The target is a SnoaL-like domain-containing protein from Hypocreomycetidae.

Target sequence: MSPLRDQLLKVAHGYIDGFNQNTPEGVIAYRAPNCVHRIVPTSANIPARSNEEYQNFISSGFQIIKNFKLRISEGHEPVIDEVARKIVLFISSSADSPIGPYTNEYVFELKTNEDGTLIEQITEFIDTAPTVGFTQKMMAHLASLTGQASQ

Starting binder sequence: SLDEEFDKLMDLVDEWGEKFGLSPEMVKVIKFLINVLFEMFVGKVERDPEGEREILVEKLLEDIEVIEELLKENNYPGLVEKFEEIYNRYQ

The predicted pose of the binder on its target:
Amino acid sequence: MSPLRDQLLKVAHGYIDGFNQNTPEGVIAYRAPNCVHRIVPTSANIPARSNEEYQNFISSGFQIIKNFKLRISEGHEPVIDEVARKIVLFISSSADSPIGPYTNEYVFELKTNEDGTLIEQITEFIDTAPTVGFTQKMMAHLASLTGQASQ
Amino acid sequence: SLDEEFDKLMDLVDEWGEKFGLSPEMVKVIKFLINVLFEMFVGKVERDPEGEREILVEKLLEDIEVIEELLKENNYPGLVEKFEEIYNRYQ
């Protein structure tokens, strides 16, 4: 196993571990300063984000959704292309929310700098069905809260 | 910038919480929903900025005004319907 392959594995696990800190600093750990984070499918209408834009977005999420845990999906070892400096990860997530557990599934493609120490590009393919369902449940939750406050 | 506009929206929700006596949980849920809607708004603008940007911005500003008036009137069923309307517009 080459030193570059080892480093690519290390940065991929670092990325997961950083996100699992659930802090603005942790979610951009191991990202190069000019990293661009893209979301697919395109039909999700989610804009690409810089590190700073992503921190702002996710900080709001951490106020309501707790204990995010990303893990490599069972049976799906990381796929590494040393020539392209790319790692593909099949990821599952869990979290707590005011409306119960939230889970999802993703494919992440990470591309690194020349020595594999920092991530320069992220393409995240997210299952949109759980996100649509969660947003609809949060609107129902708001209705429940306002029903208690209205009189 | 878009980051500045997002921060202004989050500050506005905090201001609404104080003005209209919203519970901390309501403020958090409203922030979450506005975050989702703003994300979808930005995505729409980026895909077709030349043809629809000005119309989308005008609708966003109108939506913000409507949301504020609904909160001022304690019209919470209307507030939920408004969030659903905006969400469906950007799908």
């Amino acid at each position: 196993m080459s030193p570059l392959r080892d480093q690519l594995l290390k940065v991929a696990h670092g990325y997961i571990d950083g996100f699992n800190q659930n802090t603005p600093e942790g979610v951009i750990a191991y990202r190069a300063p000019n990293c661009v984070h893209r979301i697919v499918p395109t039909s999700a209408n989610i804009p690409a984000r810089s590190n700073e834009e992503y921190q702002n977005f996710i900080s709001s999420g951490f106020q309501i959704i707790k204990n995010f845990k990303l893990r490599i999906s069972e049976g799906h070892e990381p796929v590494i292309d040393e020539v392209a400096r790319k790692i593909v990860l099949f990821i599952s997530s869990s979290a707590d929310s005011p409306i119960g557990p939230y889970t999802n599934e993703y494919v992440f493609e990470l591309k690194t700098n020349e020595d594999g120490t920092l991530i320069e590009q992220i393409t995240e393919f997210i299952d949109t069905a759980p996100t649509v369902g969660f947003t609809q449940k949060m609107m129902a939750h708001l209705a429940s809260l306002t029903g208690q406050a209205s009189q | 910038s878009l980051d500045e506009e997002f921060d202004k929206l989050m500050d506005l929700v905090d201001e609404w919480g104080e003005k209209f006596g919203l519970s901390p949980e309501m403020v958090k849920v409203i922030k979450f929903l506005i975050n989702v809607l703003f994300e979808m708004f930005v995505g729409k603008v980026e895909r077709d900025p030349e043809g629809e940007r000005e119309i989308l911005v005008e609708k966003l500003l109108e939506d913000i005004e409507v949301i504020e008036e609904l909160l001022k009137e304690n019209n919470y069923p209307g507030l939920v319907e408004k969030f659903e309307e905006i969400y469906n517009r950007y799908q």

Every structure and outcome here is computed; no affinity has been measured.

Might the binder mutant Leu33Arg/Asn35Gln/Glu39Asn/Glu84Arg be expected to bind more poorly than the starting design?

Result: Yes, far poorer binding is expected, and no reliable complex emerges. In the starting design, Leu33 and Glu84 rest against target Met139, Glu39 forms a salt bridge with target Arg49, and Asn35 is marginal. A charge in place of leucine and the loss of the bridge are both plausible costs.

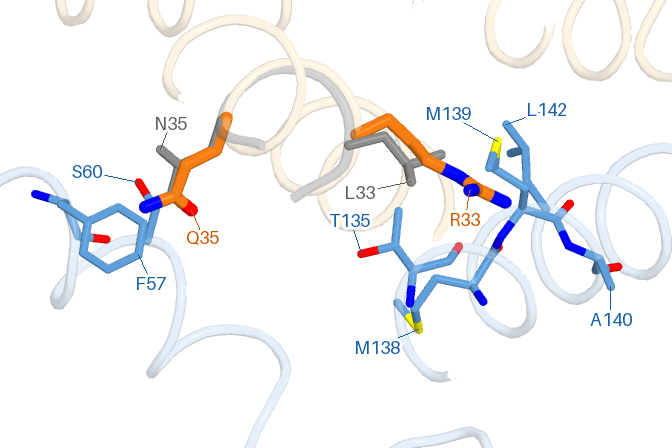
Leu33Arg/Asn35Gln laid onto the earlier pose near target Phe57, Met138 and Met139, with old side chains gray, new ones orange and target residues blue. Here and below, any dashes link polar atoms that lie close in one sampled model; only those that persist from model to model count as bonds in the text.

Would ordering Glu25Asp/Tyr76Trp/Leu79Glu/Gln91Phe give a better predicted binder than the running best?

Result: No, a much worse one. The shorter Asp25 loses the hydrogen bond to target His141, and Glu79 gives up leucine's nonpolar contact with target Leu142. Trp76 still meets target Thr146 and Phe91 reaches target Val132, apparently without compensating.

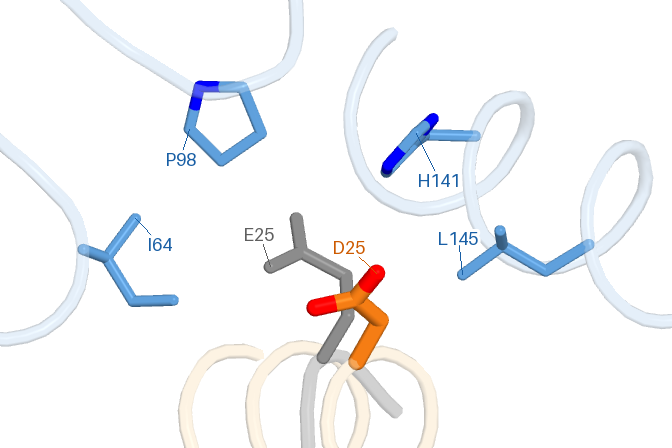
Glu25Asp beside target His141 and Leu145.

Is Phe6Asn/Lys28Val/Phe32Arg/Tyr90Arg predicted to bind the target worse?

Result: Yes, far worse, with no dependable placement. Phe32, on the binder's second helix, normally nestles among target Ile64, Phe134 and Met138, an oily site that probably suits arginine badly. Phe6 and Lys28 only graze the target, while Tyr90 has a backbone hydrogen bond with target Asn45.

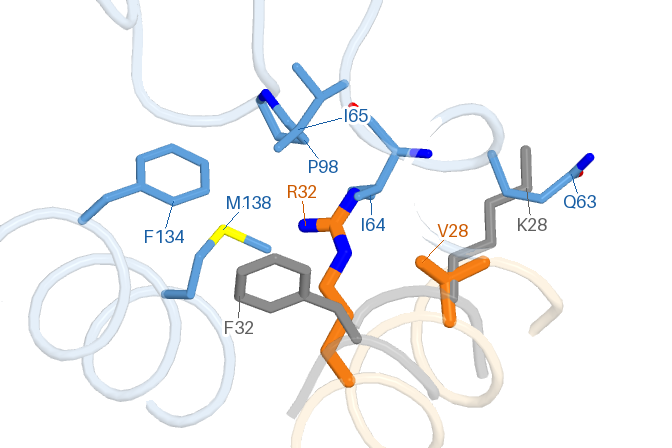
Phe32Arg/Lys28Val laid onto the earlier pose near target Ile64, Phe134 and Met138.

Does Leu33Thr/Arg47Gln count as affinity-enhancing, affinity-reducing or neutral?

Result: Strongly affinity-reducing, by prediction. Thr33 still touches target Met139, Gln47 keeps the hydrogen bond to target Asn45, and binder Val36 settles against target Thr135. The contacts do not explain the drop, though the smaller, more polar threonine may cover methionine less well.

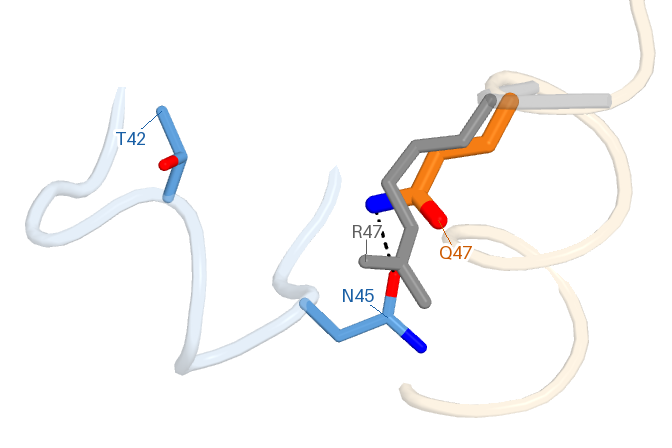
Arg47Gln beside target Thr42 and Asn45.

What binding outcome is modelled for Leu33Tyr/Glu39Gln/Leu79Phe/Val80Leu?

Result: Severely impaired binding, without a trustworthy pose. Leu33, Leu79 and Val80 normally fit against target Met139, Leu142 and Ala143. All three grow, so crowding along this target helix is plausible. Gln39 also removes the charge facing target Arg49.

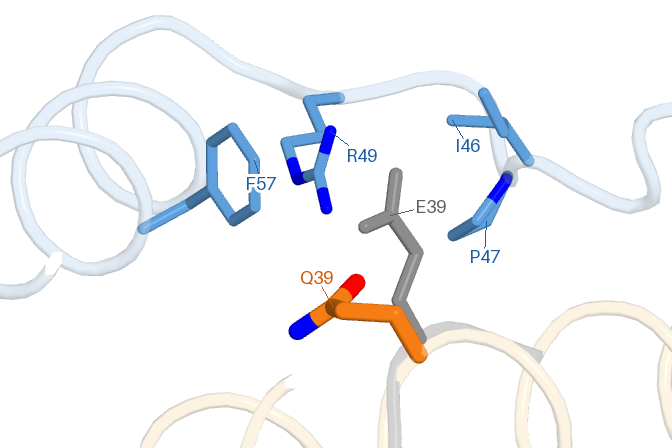
Glu39Gln laid onto the earlier pose near target Pro47, Arg49 and Phe57.

Is predicted binding preserved in Glu25Ile/Leu33Thr?

Result: No, it is greatly reduced, and the binder's position becomes uncertain. Isoleucine cannot reproduce Glu25's hydrogen bond to target His141, and threonine offers target Met139 less nonpolar surface than leucine. Both mutants containing Leu33Thr fare badly, but neither isolates it.

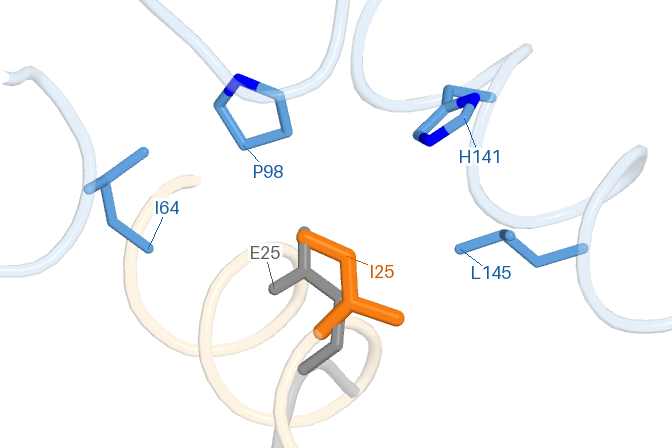
Glu25Ile near target His141 and Leu145.

Might Glu25Thr/Val29Ala be expected to bind more poorly?

Result: Yes, much more poorly, and no convincing complex forms. Val29 normally lies against target Met138 and Leu142, where alanine could leave a gap. One helical turn away, threonine may be too short to reach target His141 as Glu25 does.

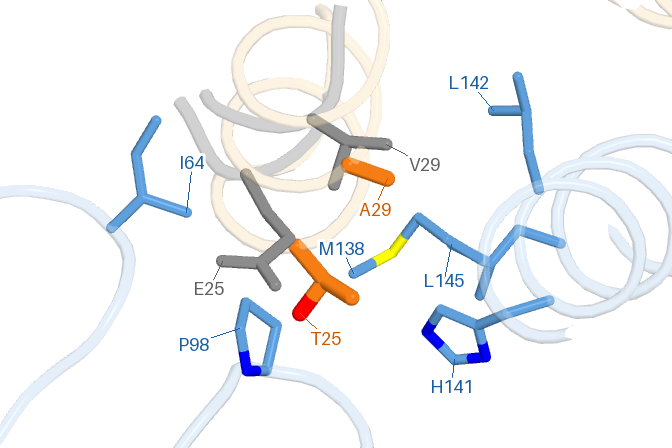
Val29Ala/Glu25Thr near target Met138, His141, Leu142 and Leu145.

Would ordering Glu25Gln/Val36Ala/Phe83Met/Glu84Asp give a better predicted binder?

Result: No, a far worse one. Gln25 has glutamate's length but loses the bond to target His141. Met83 only brushes target Leu142, where phenylalanine sits firmly, and Ala36 loses a faint contact with target Thr135. Asp84 retains target Met139. Several conservative changes seem to add up to a looser fit.

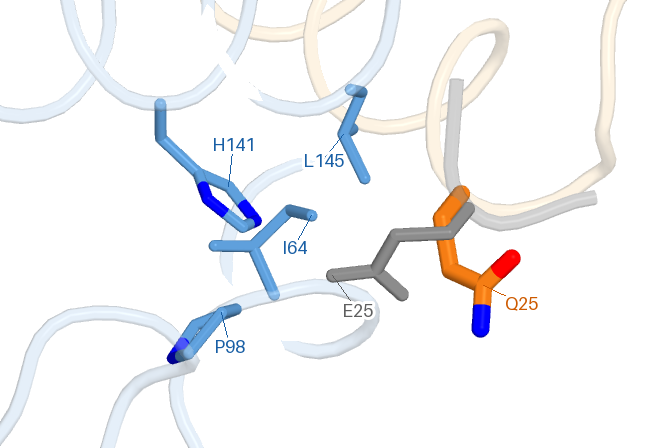
Glu25Gln beside target His141 and Leu145.

Is Met10Tyr/Phe32Val/Leu33Val/Tyr87Phe predicted to bind worse?

Result: Yes, far worse. Val32 keeps target Ile64 and Met138 but misses Phe134, and Phe87 trades target Met139 for Val132. Tyr10 gains target Ser60, and Val33 adds target Met138. Two valines probably fill the central patch less well than phenylalanine and leucine, despite the new contacts.

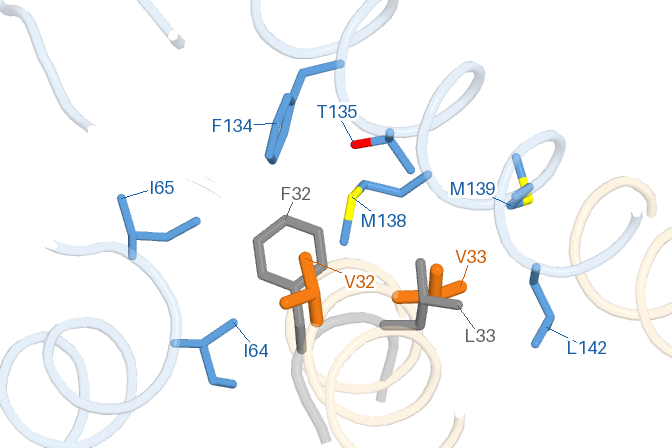
Phe32Val/Leu33Val against target Ile64, Phe134, Met138 and Met139.

Is Glu25His/Glu39Gln/Arg47Ile/Phe83Tyr affinity-enhancing, affinity-reducing or neutral?

Result: Strongly affinity-reducing in the prediction. His25 still bonds to target His141, but the hold on the target's loop unravels: Gln39 loses Pro47 and Arg49, Ile47 loses Asn45, and binder Val42 leaves Pro47. Tyr83 also shifts from target Leu142 to Met139. Losing the loop may outweigh the contacts gained elsewhere, such as binder Lys28 on target Pro98.

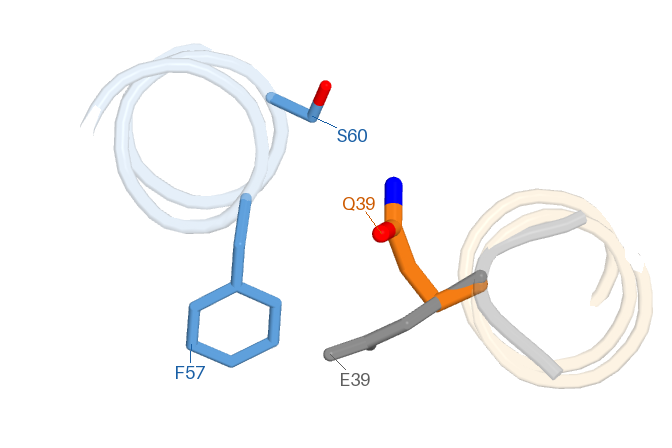
Glu39Gln near target Phe57 and Ser60, with the old binder laid onto the new pose.

What binding outcome is modelled for Glu39Gln/Glu46Phe?

Result: Roughly unchanged binding, and the starting design remains the running best. Gln39 replaces the salt bridge to target Arg49 with a hydrogen bond and keeps target Phe57. Phe46 lies against target Pro47, which glutamate only skims. The salt bridge therefore seems dispensable here, although the new ring could be offsetting its loss.

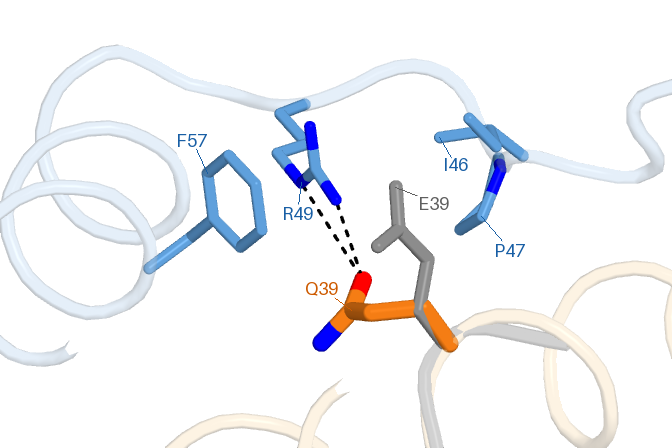
Glu39Gln beside target Pro47, Arg49 and Phe57.

Is predicted binding preserved in Glu46Met/Tyr76Phe/Leu79Arg/Glu84Arg?

Result: No, it falls sharply. Arg79 and the neighbouring binder Val80 both lose target Leu142. Phe76 keeps target Thr146, Arg84 only grazes target Met139, and Met46 makes no lasting contact. As with Leu79Glu, a charge on the binder's fourth helix probably disrupts the nonpolar cover over target Leu142.

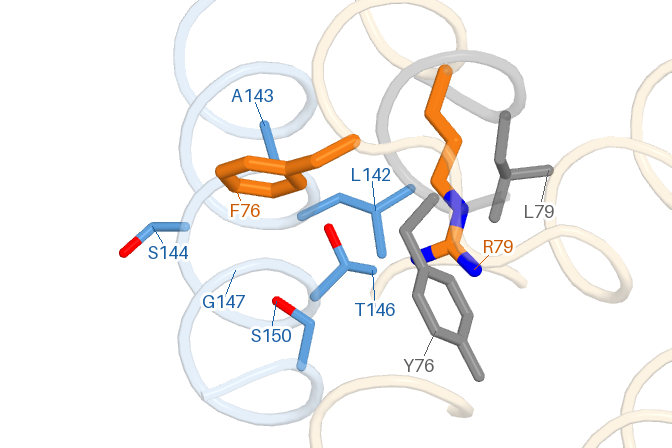
Tyr76Phe/Leu79Arg near target Leu142, Ala143 and Thr146.

Might Arg47Asn/Phe83Tyr be expected to bind more poorly?

Result: Yes, far more poorly. Asn47 preserves the hydrogen bond to target Asn45, but Tyr83 moves from target Leu142 to Thr135 and Met139. Binder Val80 loses target Leu142 and Ala143, and binder Tyr87 loses target Met139. The added hydroxyl may unsettle the fourth helix's fit.

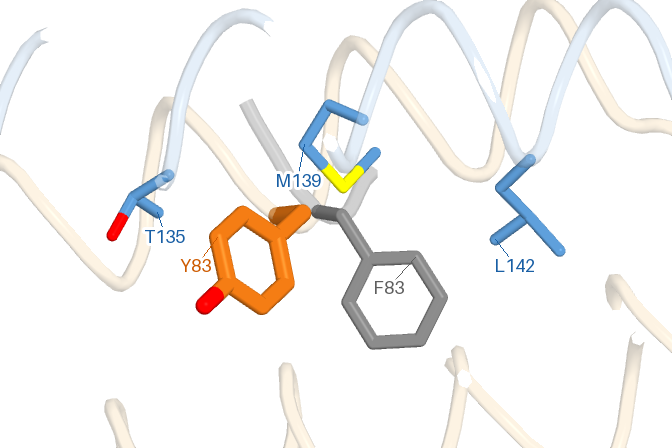
Phe83Tyr among target Thr135, Met139 and Leu142.

Would ordering Pro24Glu/Asn35Ser/Met40His/Arg47Asn give a better predicted binder?

Result: Yes, a better one, which becomes the running best. Asn47 keeps the bond to target Asn45, His40 brushes target Ala44 and Asn45, and neither Glu24 nor Ser35 holds a contact. Elsewhere, binder Asp7 bonds to target Asn56 and binder Phe83 adds target Met139. No single change can be credited, but Asn47 is tolerated here, pointing to Phe83Tyr as the previous mutant's likelier problem.

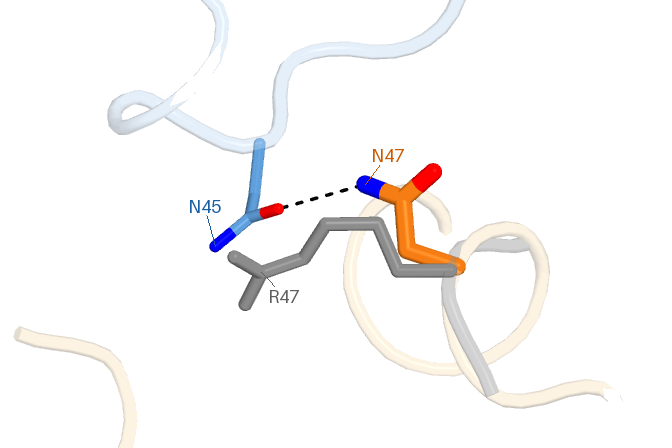
Arg47Asn beside target Asn45.

Is Phe6Ser/Glu84Arg, added to this running best, predicted to bind worse?

Result: No, better, and both changes are carried forward. Ser6 gives up phenylalanine's contact with target Asn56, whose hydrogen bond passes from binder Asp7 to Asp3. Arg84 lies against target Met139 as glutamate does, presumably through its carbon chain. Binder His40 gains a bond to the backbone of target Asn45 and binder Leu33 adds target Met138, though binder Glu39 leaves target Phe57. The gain may come from this resettling; Glu84Arg also occurs in two much poorer mutants.

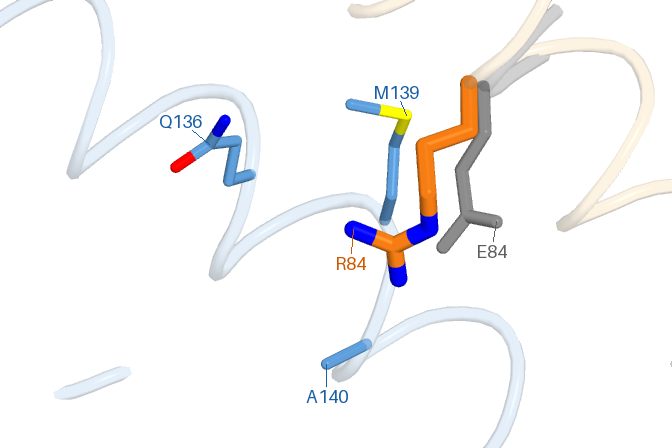
Glu84Arg beside target Gln136, Met139 and Ala140.

Is Val36Ile/Tyr76Thr/Phe83Leu/Tyr87Met affinity-enhancing, affinity-reducing or neutral relative to the running best?

Result: Affinity-reducing, as computed, so it is set aside. Thr76 gains a hydrogen bond to target Thr146, and Ile36 remains marginal. However, Leu83 only skims target Met139 and Leu142, Met87 loses target Val132 and Thr135, and binder His40 loses its bond to the target backbone. Removing the aromatic rings probably costs more than the new bond returns.

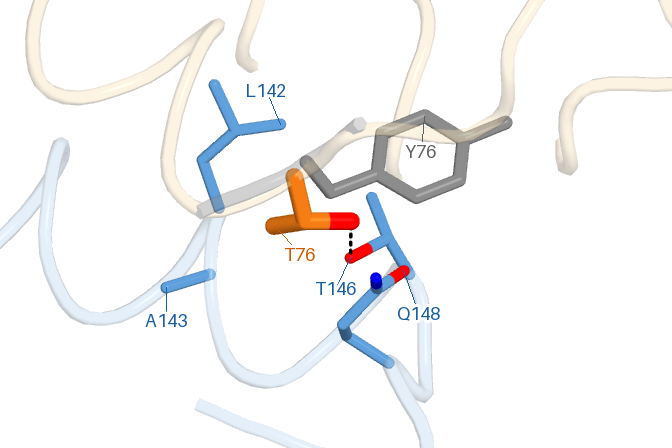
Tyr76Thr beside target Leu142, Ala143 and Thr146.

The best design overall carries Phe6Ser/Pro24Glu/Asn35Ser/Met40His/Arg47Asn/Glu84Arg. It is predicted to bind better than the starting design, and its interface is modelled with confidence.

Final binder sequence: SLDEESDKLMDLVDEWGEKFGLSEEMVKVIKFLISVLFEHFVGKVENDPEGEREILVEKLLEDIEVIEELLKENNYPGLVEKFREIYNRYQ

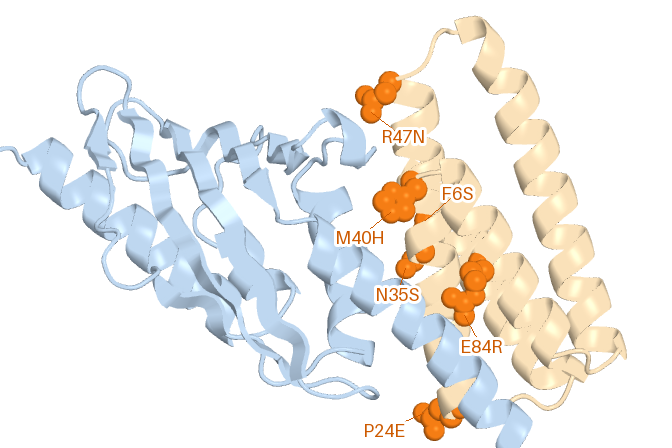
The whole final complex, with the target pale blue, the binder pale orange and the side chains that differ from the start as orange spheres.

The predictions favor a close nonpolar fit around target Phe134, Met138, Met139 and Leu142. The binder's second helix supplies Val29, Ile30, the ring of Phe32 and Leu33, while its fourth supplies Leu79, Val80 and the rings of Phe83 and Tyr87. At the edge, binder Glu25 bonds to target His141 and Tyr76 covers target Thr146.

At the target's loop, the predictions favor polar partners: a hydrogen-bonding side chain at binder position 47 for Asn45, histidine at 40 for the nearby backbone, and glutamate at 39 for Arg49, where glutamine can serve alongside Phe46. Binder Val42 adds nonpolar contact with target Pro47.

They disfavor charges at binder positions 32, 33 and 79, smaller side chains at 29, 32 and 33, and replacing Glu25, Leu33 or Phe83 with any of the alternatives tried. Because every mutant combines changes, these preferences are inferences. Both predicted gains come from changing the margins while leaving the nonpolar centre intact.